Side-chain replacements in a nanobody against an archaeal ArsR regulator

The starting design was a nanobody of 117 residues, modelled against an archaeal transcriptional regulator of the ArsR family. All structures and binding effects here are computed predictions, not measurements.

Target sequence: MSLSIVEVLEKNGPMTDIDLLKELKSNLGEVSFRELNRELMKLELAGILRVSRLTKGKRHVELIGIR

Starting nanobody: QVQLQESGGGLVEAGGSLRLSCLGSGLSFMTWMQGWFRQAPGKEREFVASILETQIRWNYADSVKGRFTISRDNAKNTVYLQMSSLKPEDTAVYYCAGINPKDMIVWGQGTQVTVSS

Modelled complex:
Amino acid sequence: MSLSIVEVLEKNGPMTDIDLLKELKSNLGEVSFRELNRELMKLELAGILRVSRLTKGKRHVELIGIR
Amino acid sequence: QVQLQESGGGLVEAGGSLRLSCLGSGLSFMTWMQGWFRQAPGKEREFVASILETQIRWNYADSVKGRFTISRDNAKNTVYLQMSSLKPEDTAVYYCAGINPKDMIVWGQGTQVTVSS
Repeated sequence: MSLSIVEVLEKNGPMTDIDLLKELKSNLGEVSFRELNRELMKLELAGILRVSRLTKGKRHVELIGIR
Repeated sequence: QVQLQESGGGLVEAGGSLRLSCLGSGLSFMTWMQGWFRQAPGKEREFVASILETQIRWNYADSVKGRFTISRDNAKNTVYLQMSSLKPEDTAVYYCAGINPKDMIVWGQGTQVTVSS
């Protein structure tokens, strides 16, 4: 799943976690917010992406920079 | 089995400082990626800081840049979070985190930090 997250963000640019989940479901089938959030936290630890807060409980996801 | 144990939390006045420690056991992957998350009541757990596998790169949430410093003492198998210029909005349970060899996130039990105004 982590590779798919990076690929979606490379293709689409920064996006909300809600839109990211929608794209992942389209590509991978059933994906839960719980699974997405766990993978996002792993990618944050690795310094691959940034998750920031928006209004109404939405979060913004963007790549930091991957070599 | 990898285990993480946080310490150093407590009650502190706004503007104060606190150092959190995260002692790891089962250590070979703990030199890779380690960091801190925090969770305030009624909110989602959020990223605070990480120290990367090379130990020459650090990543911080924007809300803590310039105030918090992550560091690692390999001889003690311990990751630190030095917190300065603390604000009431820093009040949360702070969790140490790492990635195990099975690519799973490992959490500590958490340590409470309370910043009074």

Numbering runs sequentially along each chain, not by an antibody scheme. The nanobody sat on a helical patch of the target. Its framework residues F37, F47 and W107 covered target M41, E44 and L45, while A97, I99 and I105 of CDR3 lay against target M41, K42 and L45. Binder M33 and L52 met target A46, S50 hydrogen-bonded to the target L45 backbone, and D103 paired with target K42.

Each candidate was made from, and compared with, the best design so far, called the template. Replacements always refer to the binder.

1. Taken as a pair, Q34→M + S50→V appeared to disfavor predicted binding strongly. In CDR1, Q34 had only grazed target L45, but S50 in CDR2 had both rested against it and hydrogen-bonded to its backbone. Valine lacks a hydroxyl and branches near the backbone, so it may have fitted poorly. No reliable pose emerged to check this, and the starting design remained the template.

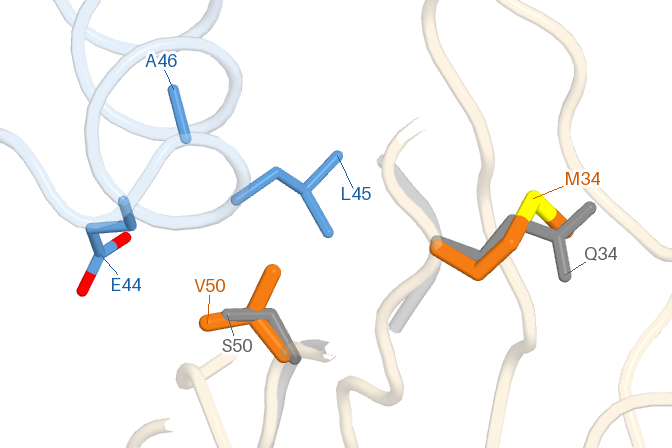
S50→V and Q34→M overlaid on the template's pose near target E44, L45 and A46, with old side chains gray, new ones orange and target residues blue. In every panel, a dashed line is a polar contact in that particular model; the text counts only contacts that most of the models share.

2. For I99→K + I105→V, the computed effect on binding was very unfavorable. Both CDR3 isoleucines had lain against target K42, with I99 also covering L45 and I105 covering M41. Lysine might have repelled target K42, and valine offered less nonpolar surface. The candidate found no dependable pose and was dropped.

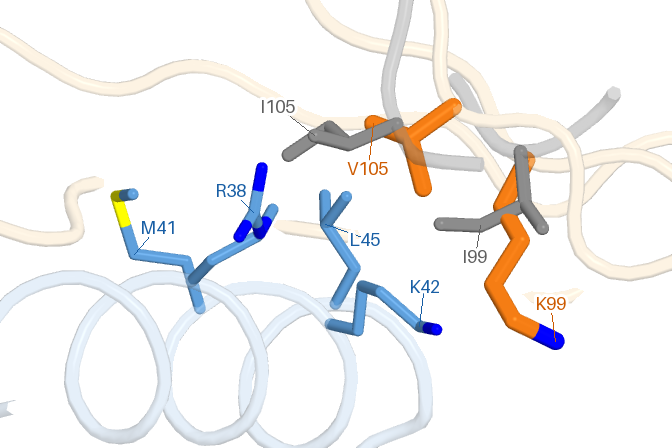
I99→K and I105→V overlaid on the template's pose beside target R38, M41, K42 and L45.

3. In silico, I56→G + D103→N was expected to raise affinity. N103 kept the backbone hydrogen bond to target K42 but gave up the salt bridge, which was apparently dispensable. CDR2 position 56 made no lasting contact in either form, although its neighbor R57 gained a hydrogen bond to the target G47 backbone. Glycine may have let the loop adjust, but neither replacement was isolated. This candidate became the template.

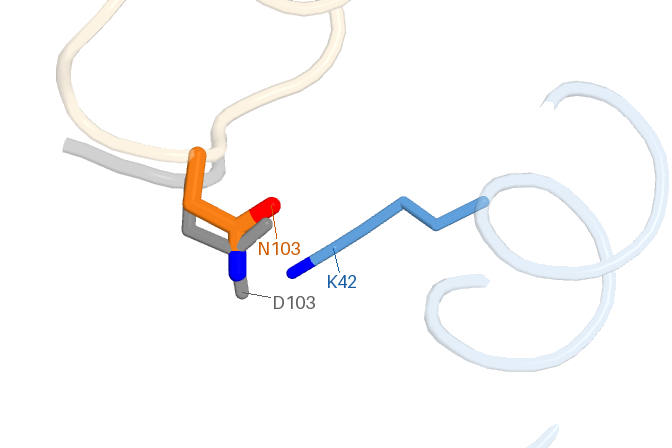
D103→N beside target K42.

4. The predicted consequence of G35→F + L52→I was greatly weakened binding. G35 in CDR1 had just brushed target L45, and L52 in CDR2 had rested on target A46. A phenyl ring probably lacked room where glycine had been, though isoleucine's different branching could also have mattered. No credible pose was obtained, and the template stood.

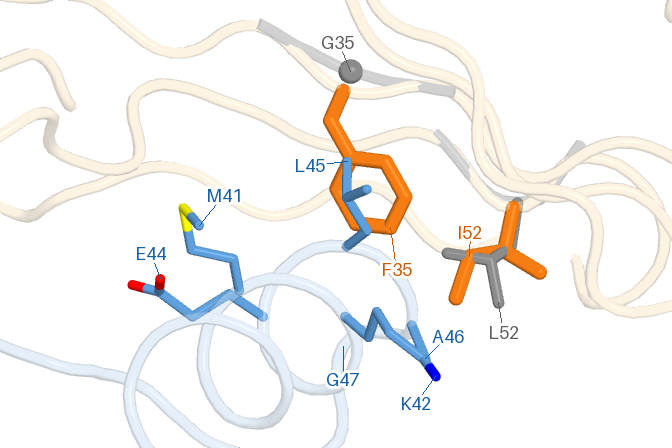
L52→I and G35→F overlaid on the template's pose near target L45, A46 and G47.

5. Taken together, I99→E + M104→D appeared binding-neutral in the model. E99 still lay against target K42 and L45, presumably through its methylene groups, but formed no salt bridge. CDR3 position 104 stayed out of steady contact, and binder S50 lost its hydrogen bond to target L45. The extra negative charge brought no net benefit, so the template was retained.

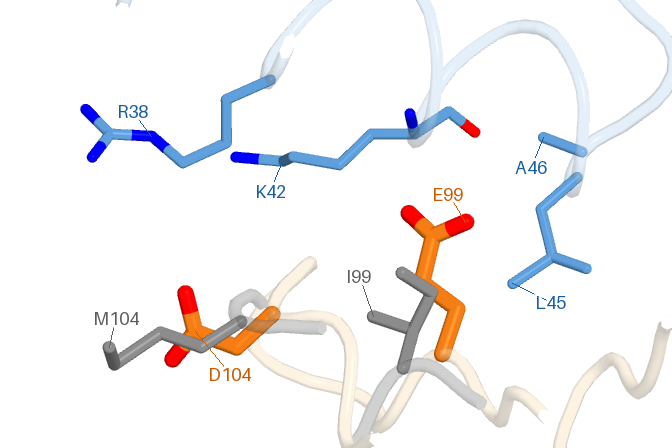
I99→E and M104→D near target R38, K42, L45 and A46.

6. The predicted effect of I99→V + I105→V on binding was strongly unfavorable. Each replacement removed one carbon. V99 scarcely reached target K42 and L45, while V105 still met K42. Binder N59 gained a contact with target G47, but this apparently could not offset the thinner CDR3 packing. The candidate was set aside.

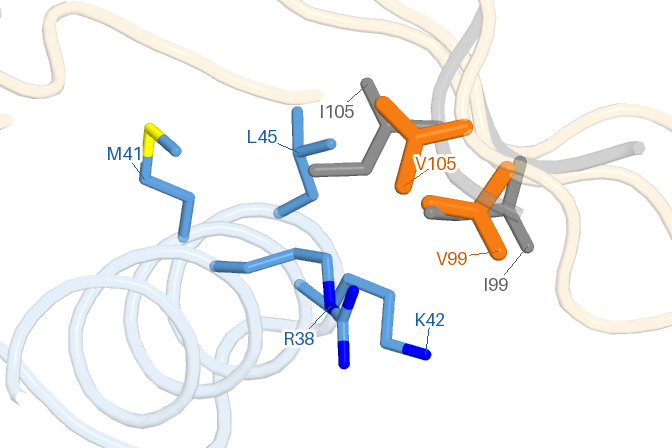
I105→V and I99→V beside target R38, M41, K42 and L45.

7. In silico, L52→N + I99→Y was expected to lower affinity sharply. Y99 maintained the contacts with target K42 and L45, whereas N52 lost hold of target A46. A polar amide plausibly made a poor partner for alanine's methyl group, although tyrosine's bulk may have contributed. The template did not change.

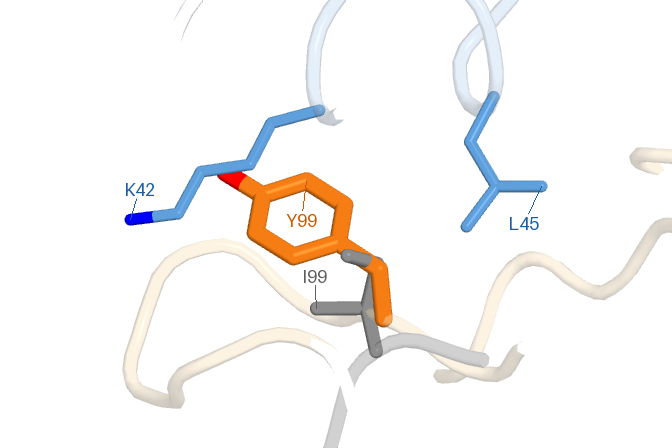
I99→Y against target K42 and L45.

8. The computed consequence of M30→S + M33→A + Q34→R + I99→L was strengthened binding. L99 kept target K42 and L45 and also reached A46. In CDR1, A33 met target L45 where methionine had met A46, R34 still only skimmed L45, and position 30 made no steady contact. Binder R57 lost its hydrogen bond to target G47. Leucine's wider coverage was a plausible cause, but credit belonged to the set, and all four were carried into the new template.

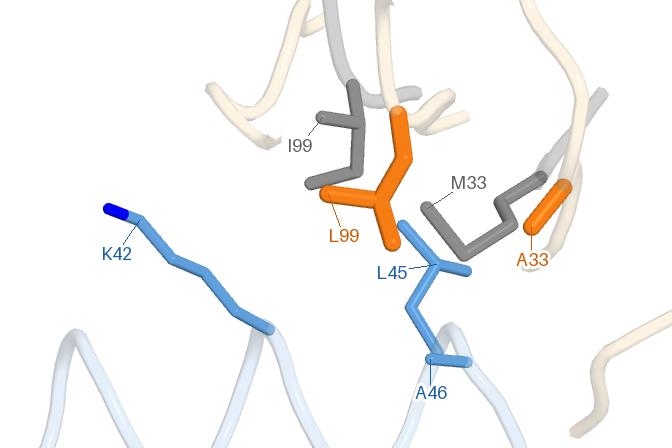
I99→L and M33→A beside target K42, L45 and A46.

9. Taken as a group, S50→P + L52→Y + L99→F + I105→L appeared to disfavor predicted binding heavily. P50 lost the hydrogen bond to target L45 and hardly touched it, Y52 left target A46, and L105 kept target K42 but lost L45. F99 preserved leucine's contacts. New contacts from binder F47, T54 and Q55 to target L45, I64 and G65, respectively, seemingly did not compensate. The candidate was discarded.

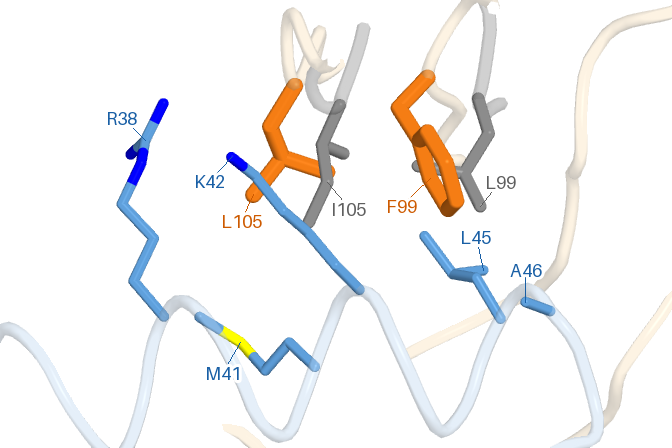
I105→L and L99→F near target R38, M41, K42, L45 and A46.

10. For L52→N + N100→D, the modelled effect on binding was unfavorable. N52 traded leucine's packing on target A46 for a hydrogen bond to that residue's backbone. CDR3 position 100 had no lasting contact before or after. This suggested that nonpolar contact served better here than a hydrogen bond, and the template was kept.

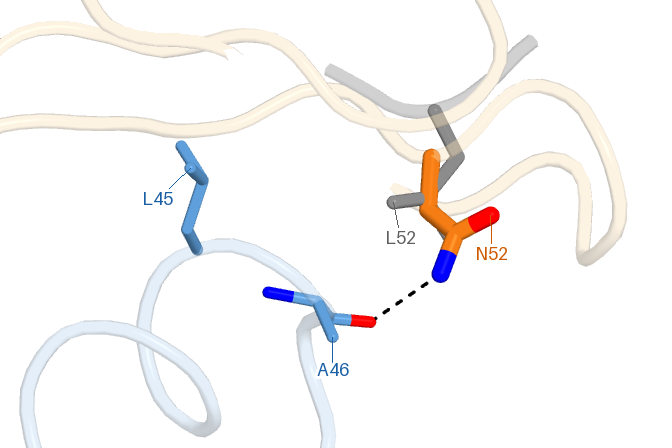
L52→N beside target L45 and A46.

11. In silico, L52→P + G56→F was expected to reduce affinity. P52 only grazed target A46 and G47, and F56 found no steady partner. The hydrogen bond from binder S50 moved from the backbone of target L45 to that of target E44. Proline's short, rigid ring probably covered A46 less well, though losing glycine might also have strained CDR2. Neither replacement was adopted.

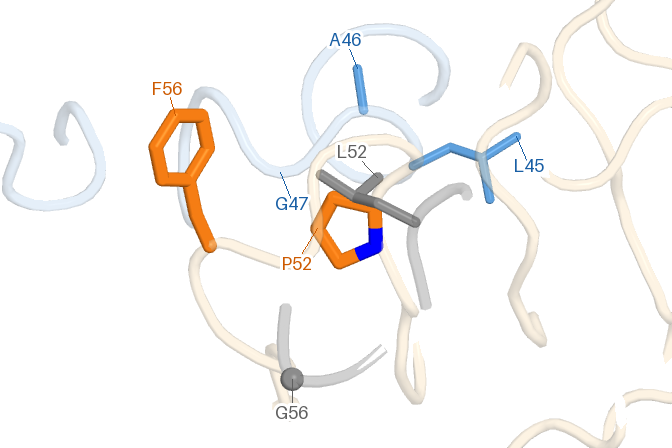
L52→P and G56→F near target L45, A46 and G47.

12. The predicted consequence of W32→Y + W58→T was stronger binding. Neither position, one in CDR1 and one in CDR2, touched the target consistently before or after, so the contacts did not explain the gain. Both replacements entered the template.

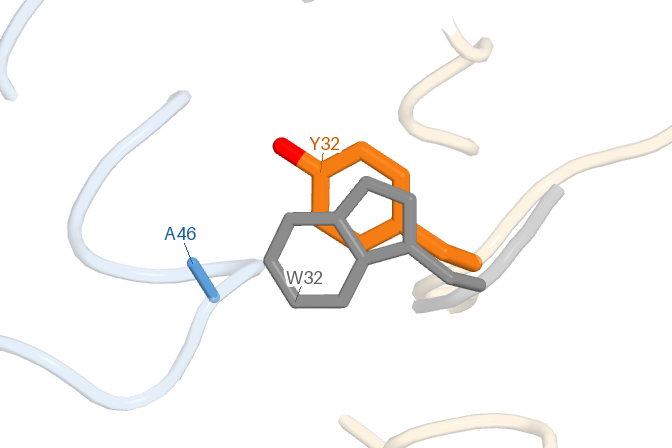
W32→Y near target A46.

13. Taken together, E53→V + K102→N appeared neutral for predicted binding. These replacements removed a negative charge from CDR2 and a positive one from CDR3. Neither site had steady target contact in either form, consistent with the lack of effect. The template stayed as it was.

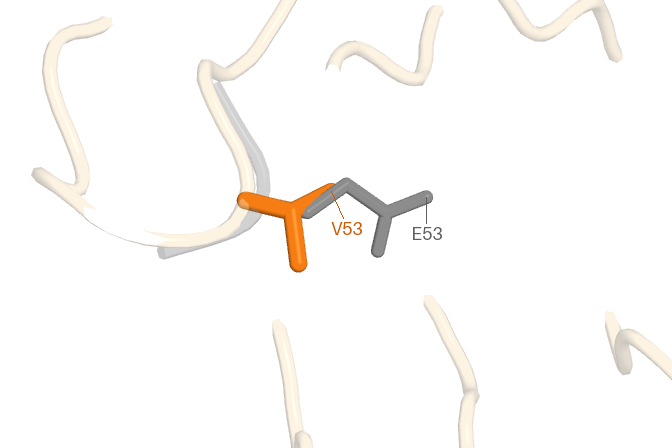
E53→V, with no target residue close enough to be shown.

14. The computed effect of A97→S + L99→H on binding was severely unfavorable. A97 had rested on target L45, and L99 had spanned target K42, L45 and A46. Two polar groups on this largely nonpolar patch may have been costly to bury. The candidate had no trustworthy pose and was not pursued.

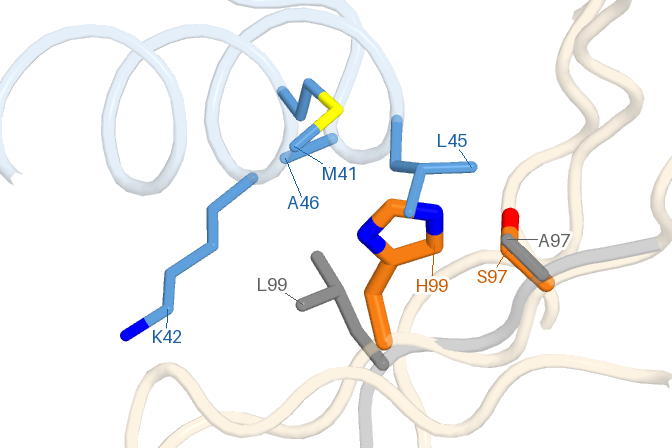
L99→H and A97→S overlaid on the template's pose near target M41, K42, L45 and A46.

15. In silico, A97→H + I105→V was expected to lower affinity greatly, and the template was retained. Histidine put a ring where a methyl group had met target L45, and valine shortened a side chain covering target M41, K42 and L45. Crowding or lost packing could have been responsible, but no reliable pose was available to distinguish them.

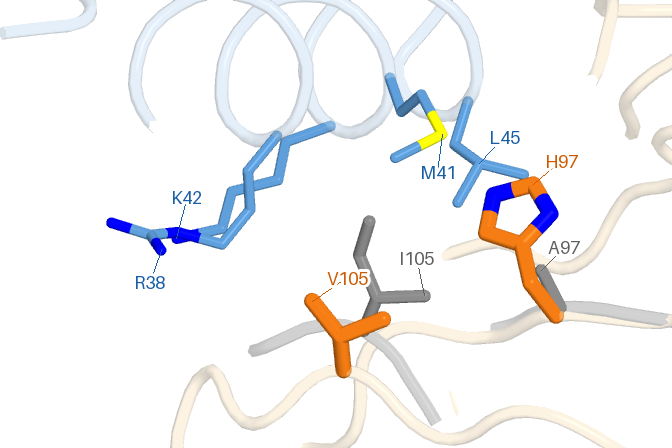
I105→V and A97→H overlaid on the template's pose beside target R38, M41, K42 and L45.

16. The modelled consequence of G35→I + A97→V was much weaker binding, with no dependable pose. Both small residues had bordered target L45. Their replacements were nonpolar, so excess bulk was a likelier problem than polarity. The candidate was dropped.

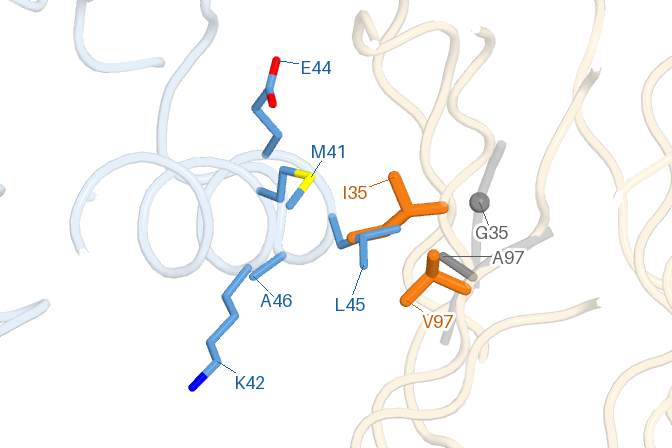
G35→I and A97→V overlaid on the template's pose near target M41, K42, E44, L45 and A46.

17. Taken as a pair, N100→D + K102→N appeared to leave predicted binding about the same, and the template stood. Neither CDR3 position made steady contact, although binder S50 gained a hydrogen bond to the target E44 backbone. The tolerance of N100→D here pointed to L52→N as the likelier cause of the loss in candidate 10.

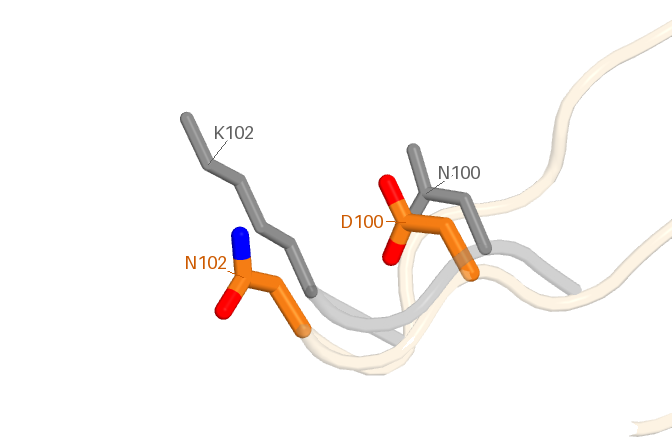
N100→D and K102→N, with no target residue near enough to be drawn.

The best design overall was candidate 12, which carried M30→S + W32→Y + M33→A + Q34→R + I56→G + W58→T + I99→L + D103→N. It had a confidently modelled interface and was predicted to bind far better than the starting design.

Final nanobody: QVQLQESGGGLVEAGGSLRLSCLGSGLSFSTYARGWFRQAPGKEREFVASILETQGRTNYADSVKGRFTISRDNAKNTVYLQMSSLKPEDTAVYYCAGLNPKNMIVWGQGTQVTVSS

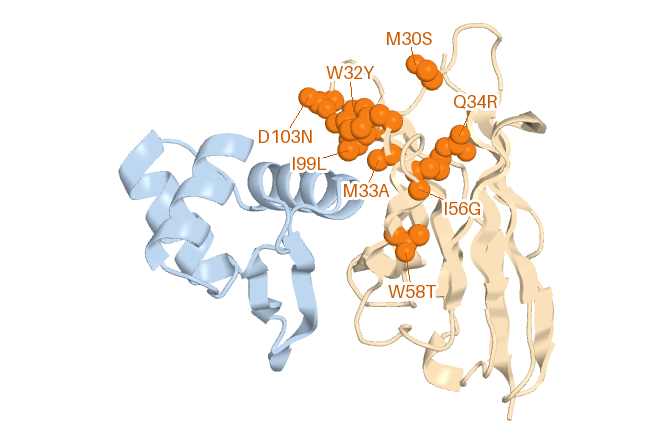
The whole final complex, with the target pale blue, the binder pale orange and side chains that differ from the start as orange spheres.

The predictions favored close, largely nonpolar coverage of target M41, K42, L45 and A46. Binder F37 and W107 supplied aromatic surface over target M41, with F37 also covering L45, while F47 lay against target E44. In CDR3, the preferred combination was alanine at 97, leucine at 99 and isoleucine at 105, although a pair including glutamate at 99 was tolerated. In CDR2, it was serine at 50, hydrogen-bonding to the target backbone, and leucine at 52 against target A46.

Charge pairing with target K42 appeared optional, since neutral N103 kept the backbone hydrogen bond. At the edge, binder E44 formed a salt bridge with target R59, and binder K65 sat near the like-charged target R50, but neither position was varied.

The predictions argued against enlarging binder G35 or A97 beside target L45, shortening I105 to valine, putting rings at 99, or replacing S50 or L52. Because replacements always came in groups, these cautions were inferred from recurring patterns rather than established for single positions.